# Editing a minibinder against an ACT domain-containing protein

The target is an ACT domain-containing protein from Stella.

Target sequence: MQRPDSQRFDSQHLTAHRSETVSAARLPTACFSLNGRSSPGLMPRVLELFAKRDLVPSAFVARTQGADGDELSIDVQMEGMDRDLADYVARCMRQIVGVEVVLVSEKRFGVTA

Starting binder sequence: MSKLSFEELVKKKAKRDVKELKFDQTLYVGEPYYDEEGNLVYTIEVYAKKEGEEYLIYSGKATKKEKEEQ

Computed backbone of the complex, before any changes:
């Protein structure tokens, strides 16, 4: 009978496990936004950081910009990635030749509705 | 301003990431600092106000490689 639990298991009244039992399983979404020089190897190099860990990004968007399309902006989202791993992946992105800016961030579940 | 400044880029990305919330949002950019590798780092947080309280909905760390000084 479980259908769906539209309510997460507990509404506030359930014992105290609301914070350690279920919420611990809901990691924030990690977001990566990087900008750098456009080159054919940049997108694959970024994706490899996830693939080698057997992860599939929840979203990946790349677009060229700048004069003559010589800059590349890549945005990646990865649901449920823990913070230490996200920081490591961001560090790897910063080491890719041509990458100038990397923003690594997280969006939290509890307030995004 | 032919290209977005680093701070402007970071703010734009954060606002885009949180647009789906549509609440009053306050964006804070922390003081920049240099990391151990000499890169310029900005932290950013976005809070949404709901019933008089602020809730952290987004937090991030942006790093800009300082090519000329490294």
């Amino acid at each position: 009978m479980q259908r769906p639990d539209s309510q997460r298991f507990d509404s506030q009244h359930l014992t105290a496990h609301r914070s350690e039992t279920v919420s611990a399983a809901r990691l924030p979404t990690a977001c990566f936004s990087l900008n750098g020089r456009s080159s054919p190897g940049l997108m694959p190099r970024v994706l490899e950081l996830f693939a080698k860990r057997d992860l599939v990004p929840s979203a990946f968007v790349a677009r060229t910009q700048g004069a003559d399309g010589d800059e590349l902006s890549i945005d990646v989202q990865m649901e449920g990635m823990d913070r230490d791993l996200a920081d490591y992946v961001a560090r790897c992105m910063r080491q890719i030749v041509g990458v100038e800016v990397v923003l690594v961030s997280e969006k939290r579940f509890g307030v995004t509705a | 301003m032919s290209k977005l400044s680093f701070e402007e880029l970071v703010k734009k990305k954060a606002k885009r990431d949180v647009k789906e919330l549509k609440f009053d949002q306050t964006l804070y950019v922390g003081e920049p600092y240099y990391d151990e590798e000499g890169n310029l780092v900005y932290t950013i947080e976005v809070y949404a106000k709901k019933e008089g309280e602020e809730y952290l909905i987004y937090s991030g760390k942006a790093t800009k490689k300082e090519k000329e000084e490294q």

Every structure and every effect on binding described here comes from computation, not from measurement.

## Threonine in place of Lys61

The first variant puts threonine in place of the binder's Lys61, and the predicted effect is positive. This position lies in the binder's fourth strand, where either residue hydrogen-bonds to the target's Val104, backbone to backbone. Threonine's branched side chain favors strands, so it may steady that pairing. Over in the binder's first helix, Asp17 also comes into contact with the target's Cys31. Thr61 becomes part of the working design.

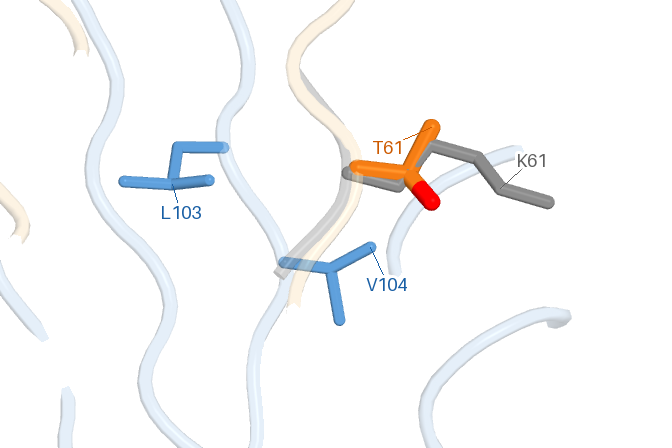
Threonine (orange) in place of the binder's Lys61 (gray), with the target's Leu103 and Val104 in blue. Throughout, dashed lines are the polar contacts of just the one model drawn; the description keeps to bonds found in a majority of the models.

## Valine in place of Ser59, leucine in place of Ala62

With valine in place of Ser59 and leucine in place of Ala62, both in the binder's fourth strand, the predicted effect is strongly negative. In the working design, Ser59 pairs with the backbone of the target's Glu106, and Ala62 rests against the target's Leu103. The variant cannot be placed reliably on the target, so its contacts are unknown and neither edit can be singled out. Both are dropped.

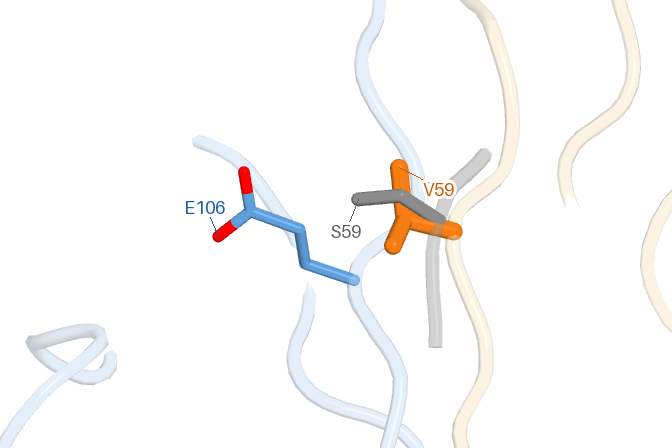
Valine in place of Ser59, overlaid on the working design's pose near the target's Glu106.

## Leucine in place of Val10, aspartate in place of Glu20

Giving the binder leucine in place of Val10 and aspartate in place of Glu20 has a negative predicted effect. Val10, in the first helix, only grazes the target's Leu103, and leucine finds no lasting partner. Glu20, in a loop, forms a salt bridge with the target's Lys107 that aspartate loses, perhaps because it is a carbon shorter. That loss is a plausible cause, though the edits are not tested separately. Neither is kept.

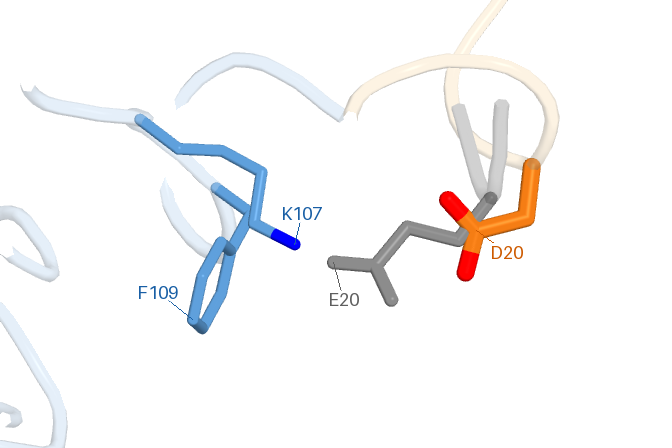
Aspartate in place of Glu20, with the target's Lys107 and Phe109.

## Tyrosine in place of Phe6

Tyrosine in place of the binder's Phe6 produces a large negative predicted effect. Either ring lies against the target's Val101 from the first helix, and the binder's Lys65 even gains a hydrogen bond to the target's backbone at Val99. The added hydroxyl may be awkward in a greasy contact, but the contacts themselves do not explain the result. Phe6 stays.

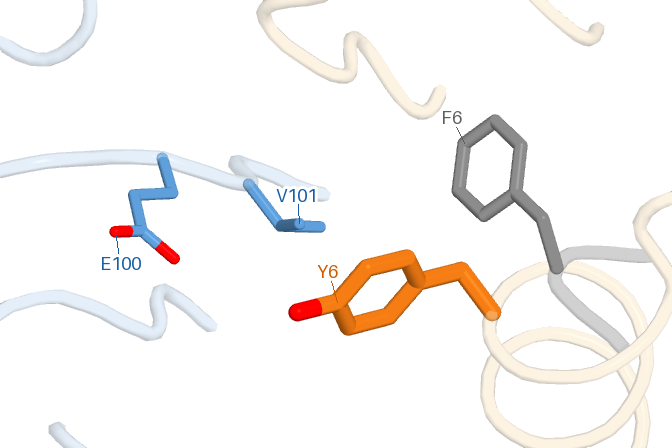
Tyrosine in place of Phe6 near the target's Glu100 and Val101, with the earlier binder overlaid on the new pose.

## Tryptophan in place of Lys65

For tryptophan in place of the binder's Lys65, the predicted effect is strongly negative. From the loop just past the fourth strand, lysine hydrogen-bonds to the backbone of the target's Arg94, and both touches the target's Glu100 and pairs with its backbone. Tryptophan leaves the complex without a trustworthy arrangement. A bulky, rigid ring is probably a poor substitute for a flexible chain with a charged tip, and the working design keeps lysine.

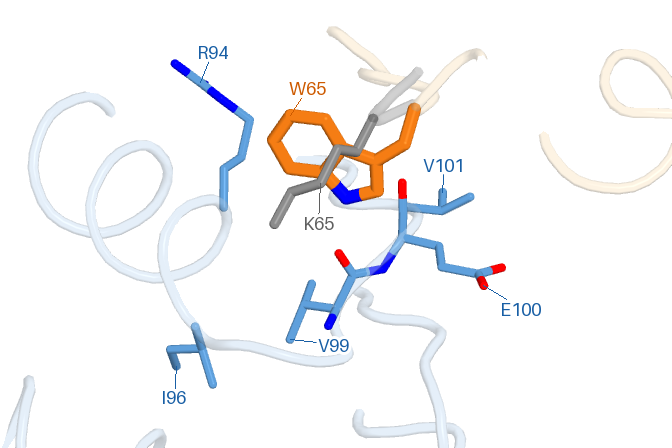
Tryptophan in place of Lys65, overlaid on the working design's pose among the target's Arg94, Val99 and Glu100.

## Tryptophan in place of Val10

This variant carries tryptophan in place of the binder's Val10, with a sharply negative predicted effect. Valine's faint contact with the target's Leu103 might suggest a gap to fill, yet with tryptophan no dependable binding geometry emerges. The large ring may not fit where the helix meets the target. Val10 is retained.

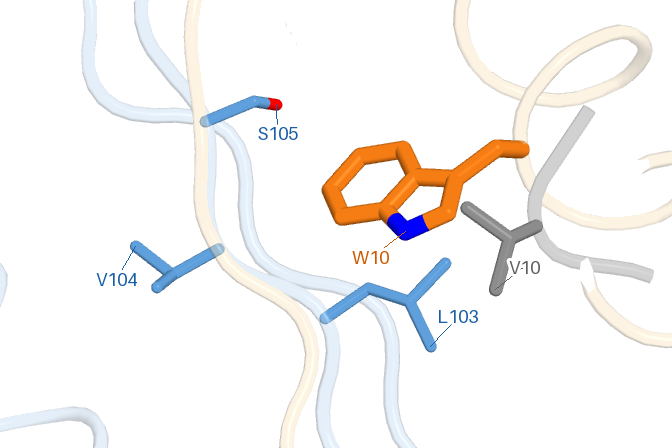
Tryptophan in place of Val10, with the target's Leu103, Val104 and Ser105.

## Lysine in place of Gly60

Lysine in place of the binder's Gly60 gives a strongly negative predicted effect. The glycine sits within the fourth strand, just brushing the target's Leu103, Val104 and Ser105. The variant's position on the target is too uncertain to read, but a long, charged side chain could crowd the paired strands or be partly shut away from water. The edit is discarded.

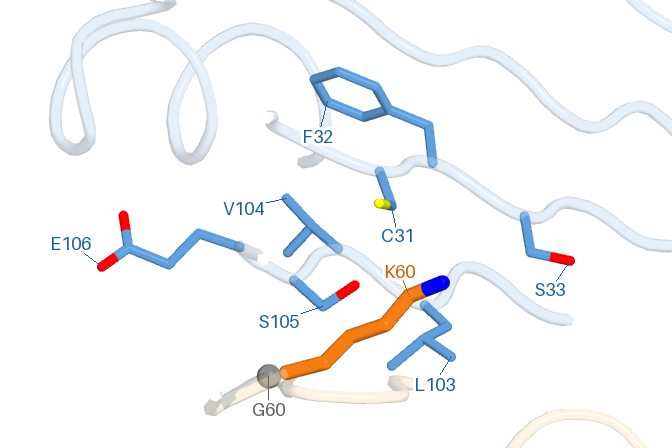
Lysine in place of Gly60, overlaid on the working design's pose near the target's Cys31, Ser33, Leu103 and Ser105.

## Arginine in place of Lys13

When the binder has arginine in place of Lys13, the predicted effect is negative. From the first helix, lysine lies against the target's Ser33 and Leu103 and hydrogen-bonds to its Ser33 and Asn35. Arginine keeps most of this, trading the Asn35 bond for one to the target's Ser73 and a salt bridge with its Asp75. These richer-looking contacts do not account for the decline, a reminder that a new salt bridge need not improve a design. Lys13 remains.

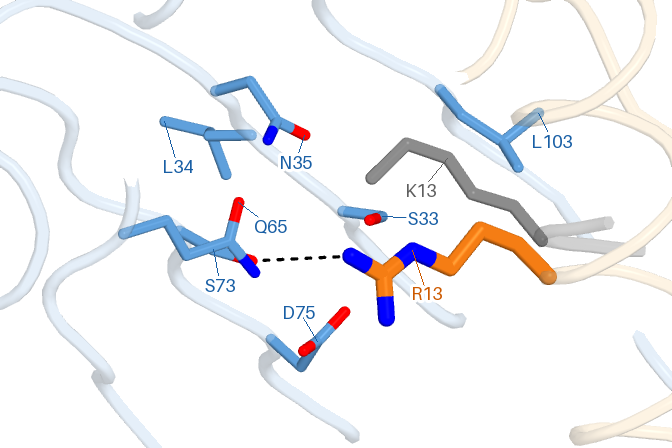
Arginine in place of Lys13, with the target's Ser33, Asn35, Ser73, Asp75 and Leu103.

## Phenylalanine in place of Ala62, tryptophan in place of Lys65

Combining phenylalanine in place of Ala62 with tryptophan in place of Lys65 in the binder has a large negative predicted effect. Phenylalanine reaches the target's Ser105 as well as Leu103, while tryptophan leans on the target's Arg94 without any of lysine's hydrogen bonds.

The whole binder moves. Its Phe6 and Val10 now press against the target's Leu103, but its Thr61 loses the backbone bond to the target's Val104, and its Thr63 leaves the target's Arg94. The added bulk seems to disturb the strand pairing. Since Trp65 is already harmful alone, phenylalanine's share is unclear. Neither edit goes forward.

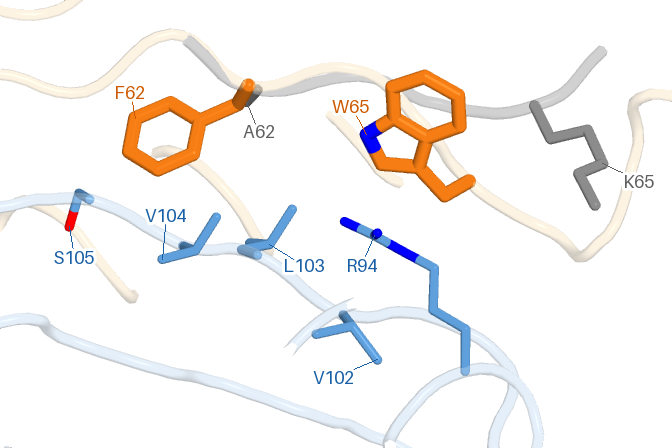
Phenylalanine in place of Ala62 and tryptophan in place of Lys65 near the target's Arg94, Leu103 and Ser105, with the earlier binder overlaid on the new pose.

## Methionine in place of Gly60

Methionine in place of the binder's Gly60 has a negative predicted effect. It makes real contact with the target's Leu103 and Ser105, which glycine only skims, but the binder settles differently. Its Lys13 loses the target's Asn35, and its Asp17 loses the target's Cys31 and Lys107, although its Lys65 gains a bond to the target's Val99 backbone. As with lysine here, there appears to be too little room for a long side chain. Glycine stays.

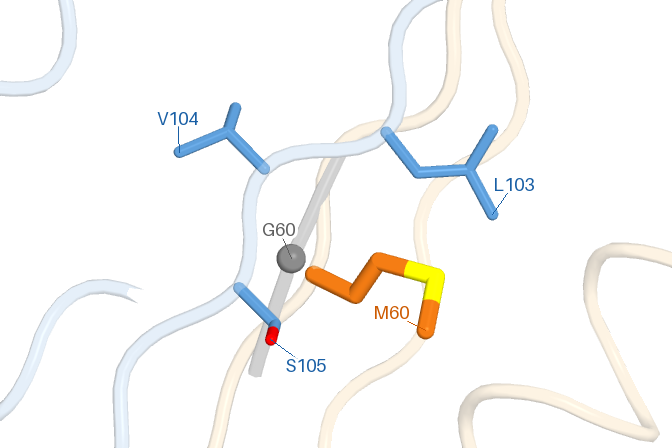
Methionine in place of Gly60, with the target's Leu103, Val104 and Ser105.

## Tyrosine in place of Leu21

With tyrosine in place of the binder's Leu21, the predicted effect is positive. Leucine, in the loop after the first helix, has no consistent contact with the target. Tyrosine lies against the target's Phe109 and hydrogen-bonds to the backbone of its Arg108. An aromatic ring here seems to extend the interface without costing any existing contact. Tyr21 joins Thr61 in the working design.

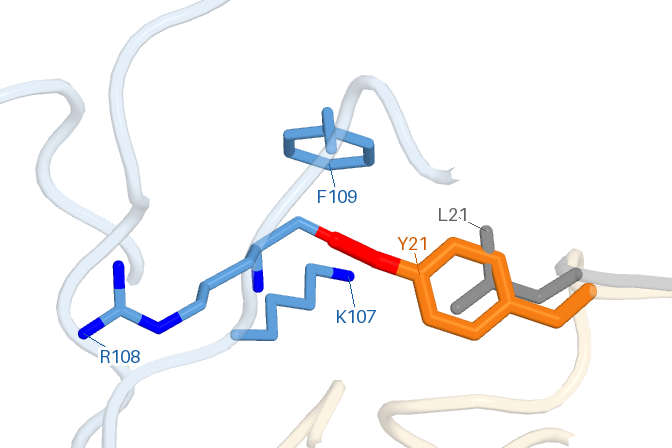
Tyrosine in place of Leu21, with the target's Lys107, Arg108 and Phe109.

## Tryptophan in place of Tyr21

Tryptophan in place of the binder's new Tyr21 is about neutral in its predicted effect. The hydrogen bond to the target's Arg108 backbone disappears, while the larger ring spreads across the target's Arg108, Phe109 and Gly110. Broader contact may make up for the lost bond, which suggests that either aromatic side chain can serve. The working design keeps tyrosine.

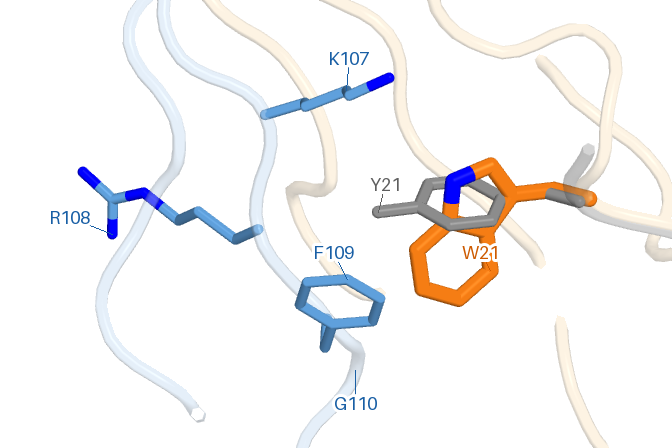
Tryptophan in place of Tyr21, with the target's Arg108, Phe109 and Gly110.

## Tryptophan in place of Leu56

Putting tryptophan in place of Leu56, in the binder's fourth strand, yields a negative predicted effect. Leucine scarcely reaches the target's Arg108, whereas tryptophan settles against both that residue and the target's Glu106. Elsewhere, however, the binder's Leu9 comes away from the target's Val101. Losing that hydrophobic contact may outweigh the gain against charged residues. Leu56 is kept.

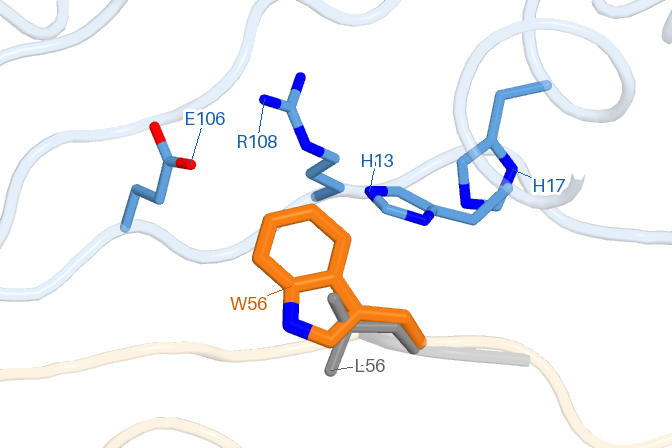
Tryptophan in place of Leu56 near the target's Glu106 and Arg108, with the earlier binder overlaid on the new pose.

## Leucine in place of Asp17

For leucine in place of Asp17, in the binder's first helix, the predicted effect is strongly negative. Leucine still touches the target's Cys31, but aspartate's backbone hydrogen bond with the target's Lys107 is gone, and the binder's Tyr58 also parts from that lysine. A small acidic residue probably suits this polar patch, with its nearby positive charge, better than a greasy one. Asp17 stays.

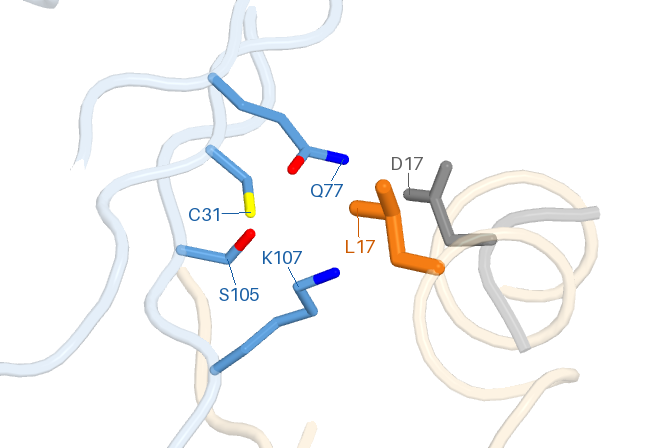
Leucine in place of Asp17, with the target's Cys31, Gln77, Ser105 and Lys107.

## Isoleucine in place of Ala62

Isoleucine in place of the binder's Ala62 brings a large negative predicted effect. Alanine meets only the target's Leu103, and isoleucine reaches its Val101 as well. The binder is displaced, though, and its Asp17 loses touch with the target's Cys31. This single edit suggests that position 62 needs to be small, which also fits the earlier paired variants carrying leucine or phenylalanine there. Alanine remains.

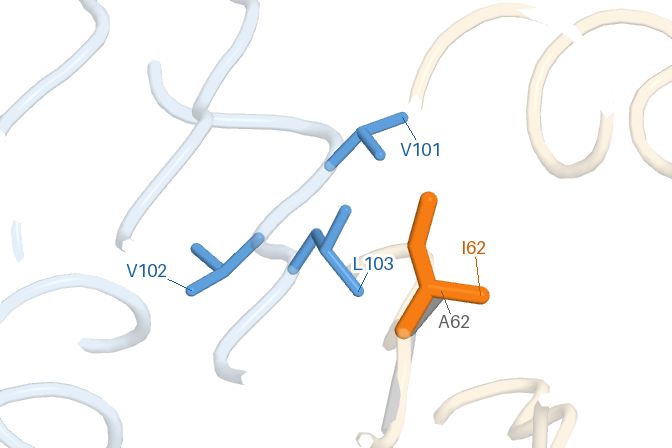
Isoleucine in place of Ala62 near the target's Val101, Val102 and Leu103, with the earlier binder overlaid on the new pose.

## Lysine in place of Leu9

With lysine in place of Leu9, in the binder's first helix, the predicted effect is negative. Leucine's contact with the target's Val101 vanishes, and lysine finds no replacement. The binder's Lys13 also loses its hydrogen bonds to the target's Ser33 and Asn35, while the binder's Lys65 gains one to the target's Val99 backbone. A charged side chain is likely a poor match for valine's nonpolar surface. The edit is dropped.

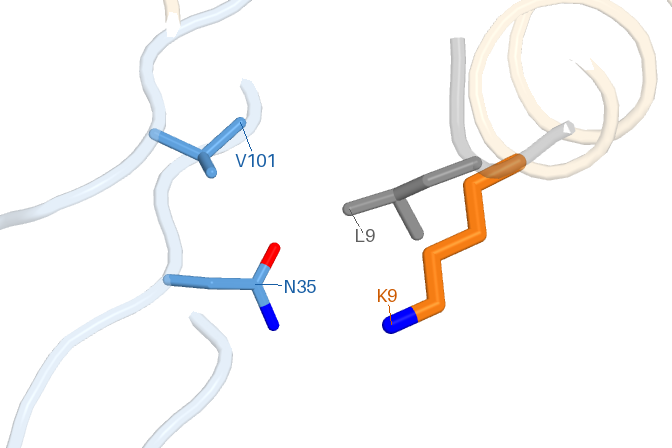
Lysine in place of Leu9, with the target's Asn35 and Val101.

## Phenylalanine in place of Leu9, proline in place of Asp24

Together, phenylalanine in place of the binder's Leu9 and proline in place of its Asp24 have a positive predicted effect. Phenylalanine preserves the contact with the target's Val101 and offers a broader nonpolar face. Position 24, in a loop, has no lasting target contact before or after, though proline could stiffen that loop.

The helix also changes polar partners. The binder's Lys13 exchanges hydrogen bonds to the target's Ser33 and Asn35 for a salt bridge with its Asp75. The binder's Asp17 gives up its bond with the target's Lys107 and gains one to the target's Gln77. Neither edit can be credited alone, and both enter the working design.

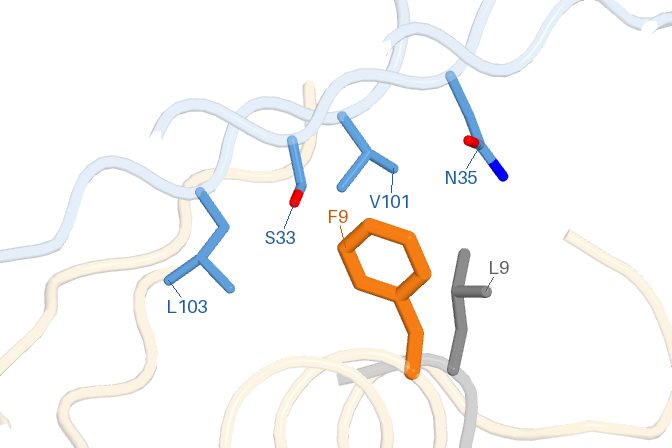
Phenylalanine in place of Leu9, with the target's Ser33, Asn35, Val101 and Leu103.

## Serine in place of Tyr55, valine in place of Thr63

Serine in place of Tyr55 and valine in place of Thr63, both in the binder's fourth strand, have a roughly neutral predicted effect. Serine gives up tyrosine's contact with the target's Val111. Valine, branched like threonine, still touches the target's Arg94 and pairs with its Val102 backbone. Meanwhile the binder's Phe9 reaches the target's Asn35, and the binder's Tyr21 loses its bond to the target's Arg108. The edits may each matter little, or they may cancel. Neither is adopted.

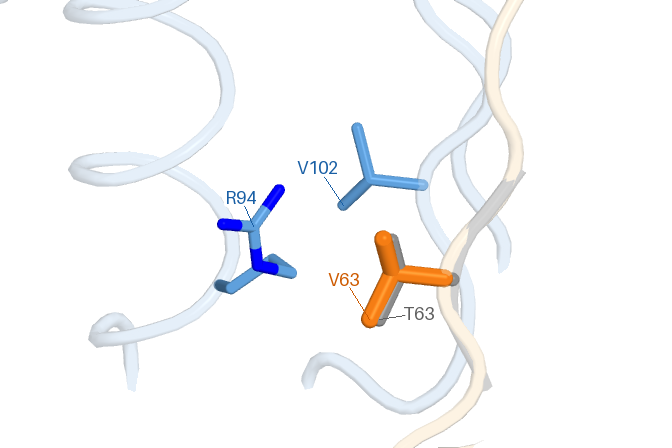
Valine in place of Thr63, with the target's Arg94 and Val102.

## The design with Phe9, Tyr21, Pro24 and Thr61

The best design overall carries phenylalanine in place of Leu9, tyrosine in place of Leu21, proline in place of Asp24 and threonine in place of Lys61. Relative to the starting binder, their combined predicted effect is strongly positive, and the interface is modelled with confidence.

Final binder sequence: MSKLSFEEFVKKKAKRDVKEYKFPQTLYVGEPYYDEEGNLVYTIEVYAKKEGEEYLIYSGTATKKEKEEQ

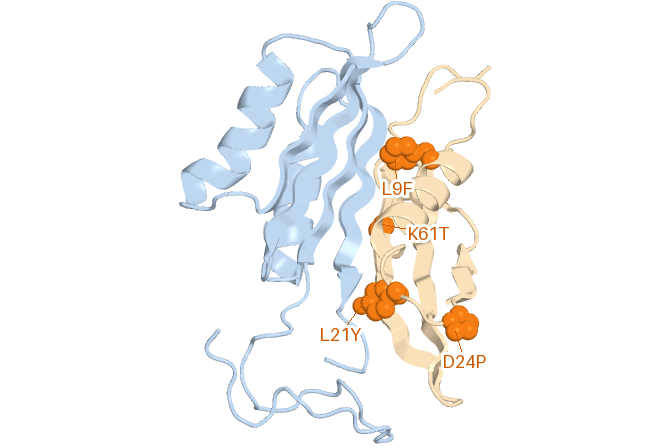
The final complex, with the target in pale blue, the binder in pale orange and the side chains that differ from the start as orange spheres.

## What this target wants from a binder

The predictions favor a binder that runs a strand alongside the target's own. The binder's Ile57, Ser59, Thr61, Thr63 and Lys65 pair through their backbones with the target's Arg108, Glu106, Val104, Val102 and Glu100, respectively. Along this stretch, the favored choices are strand-friendly threonine at 61, very small residues at 60 and 62 near the target's Leu103, and lysine at 65 to reach the target's backbone at Arg94.

On the binder's first helix, the models favor hydrophobic side chains at 6 and 9 against the target's Val101, with phenylalanine at both in the best design. Farther along, polar residues take over: the binder's Lys13 and the unedited Arg16 form salt bridges with the target's Asp75, and the binder's Asp17 hydrogen-bonds to the target's Gln77. In the following loop, tyrosine or tryptophan at 21 extends the interface to the target's Phe109.

The predictions argue against bulk at binder positions 10, 60 and 62, tryptophan at 56 or 65, lysine at 9 and leucine at 17. Even conservative edits, such as tyrosine at 6 or arginine at 13, can be costly. Several larger side chains gain local contacts and still fare worse, so the additions the predictions favor are those that leave the paired strand and the helix seated on the target.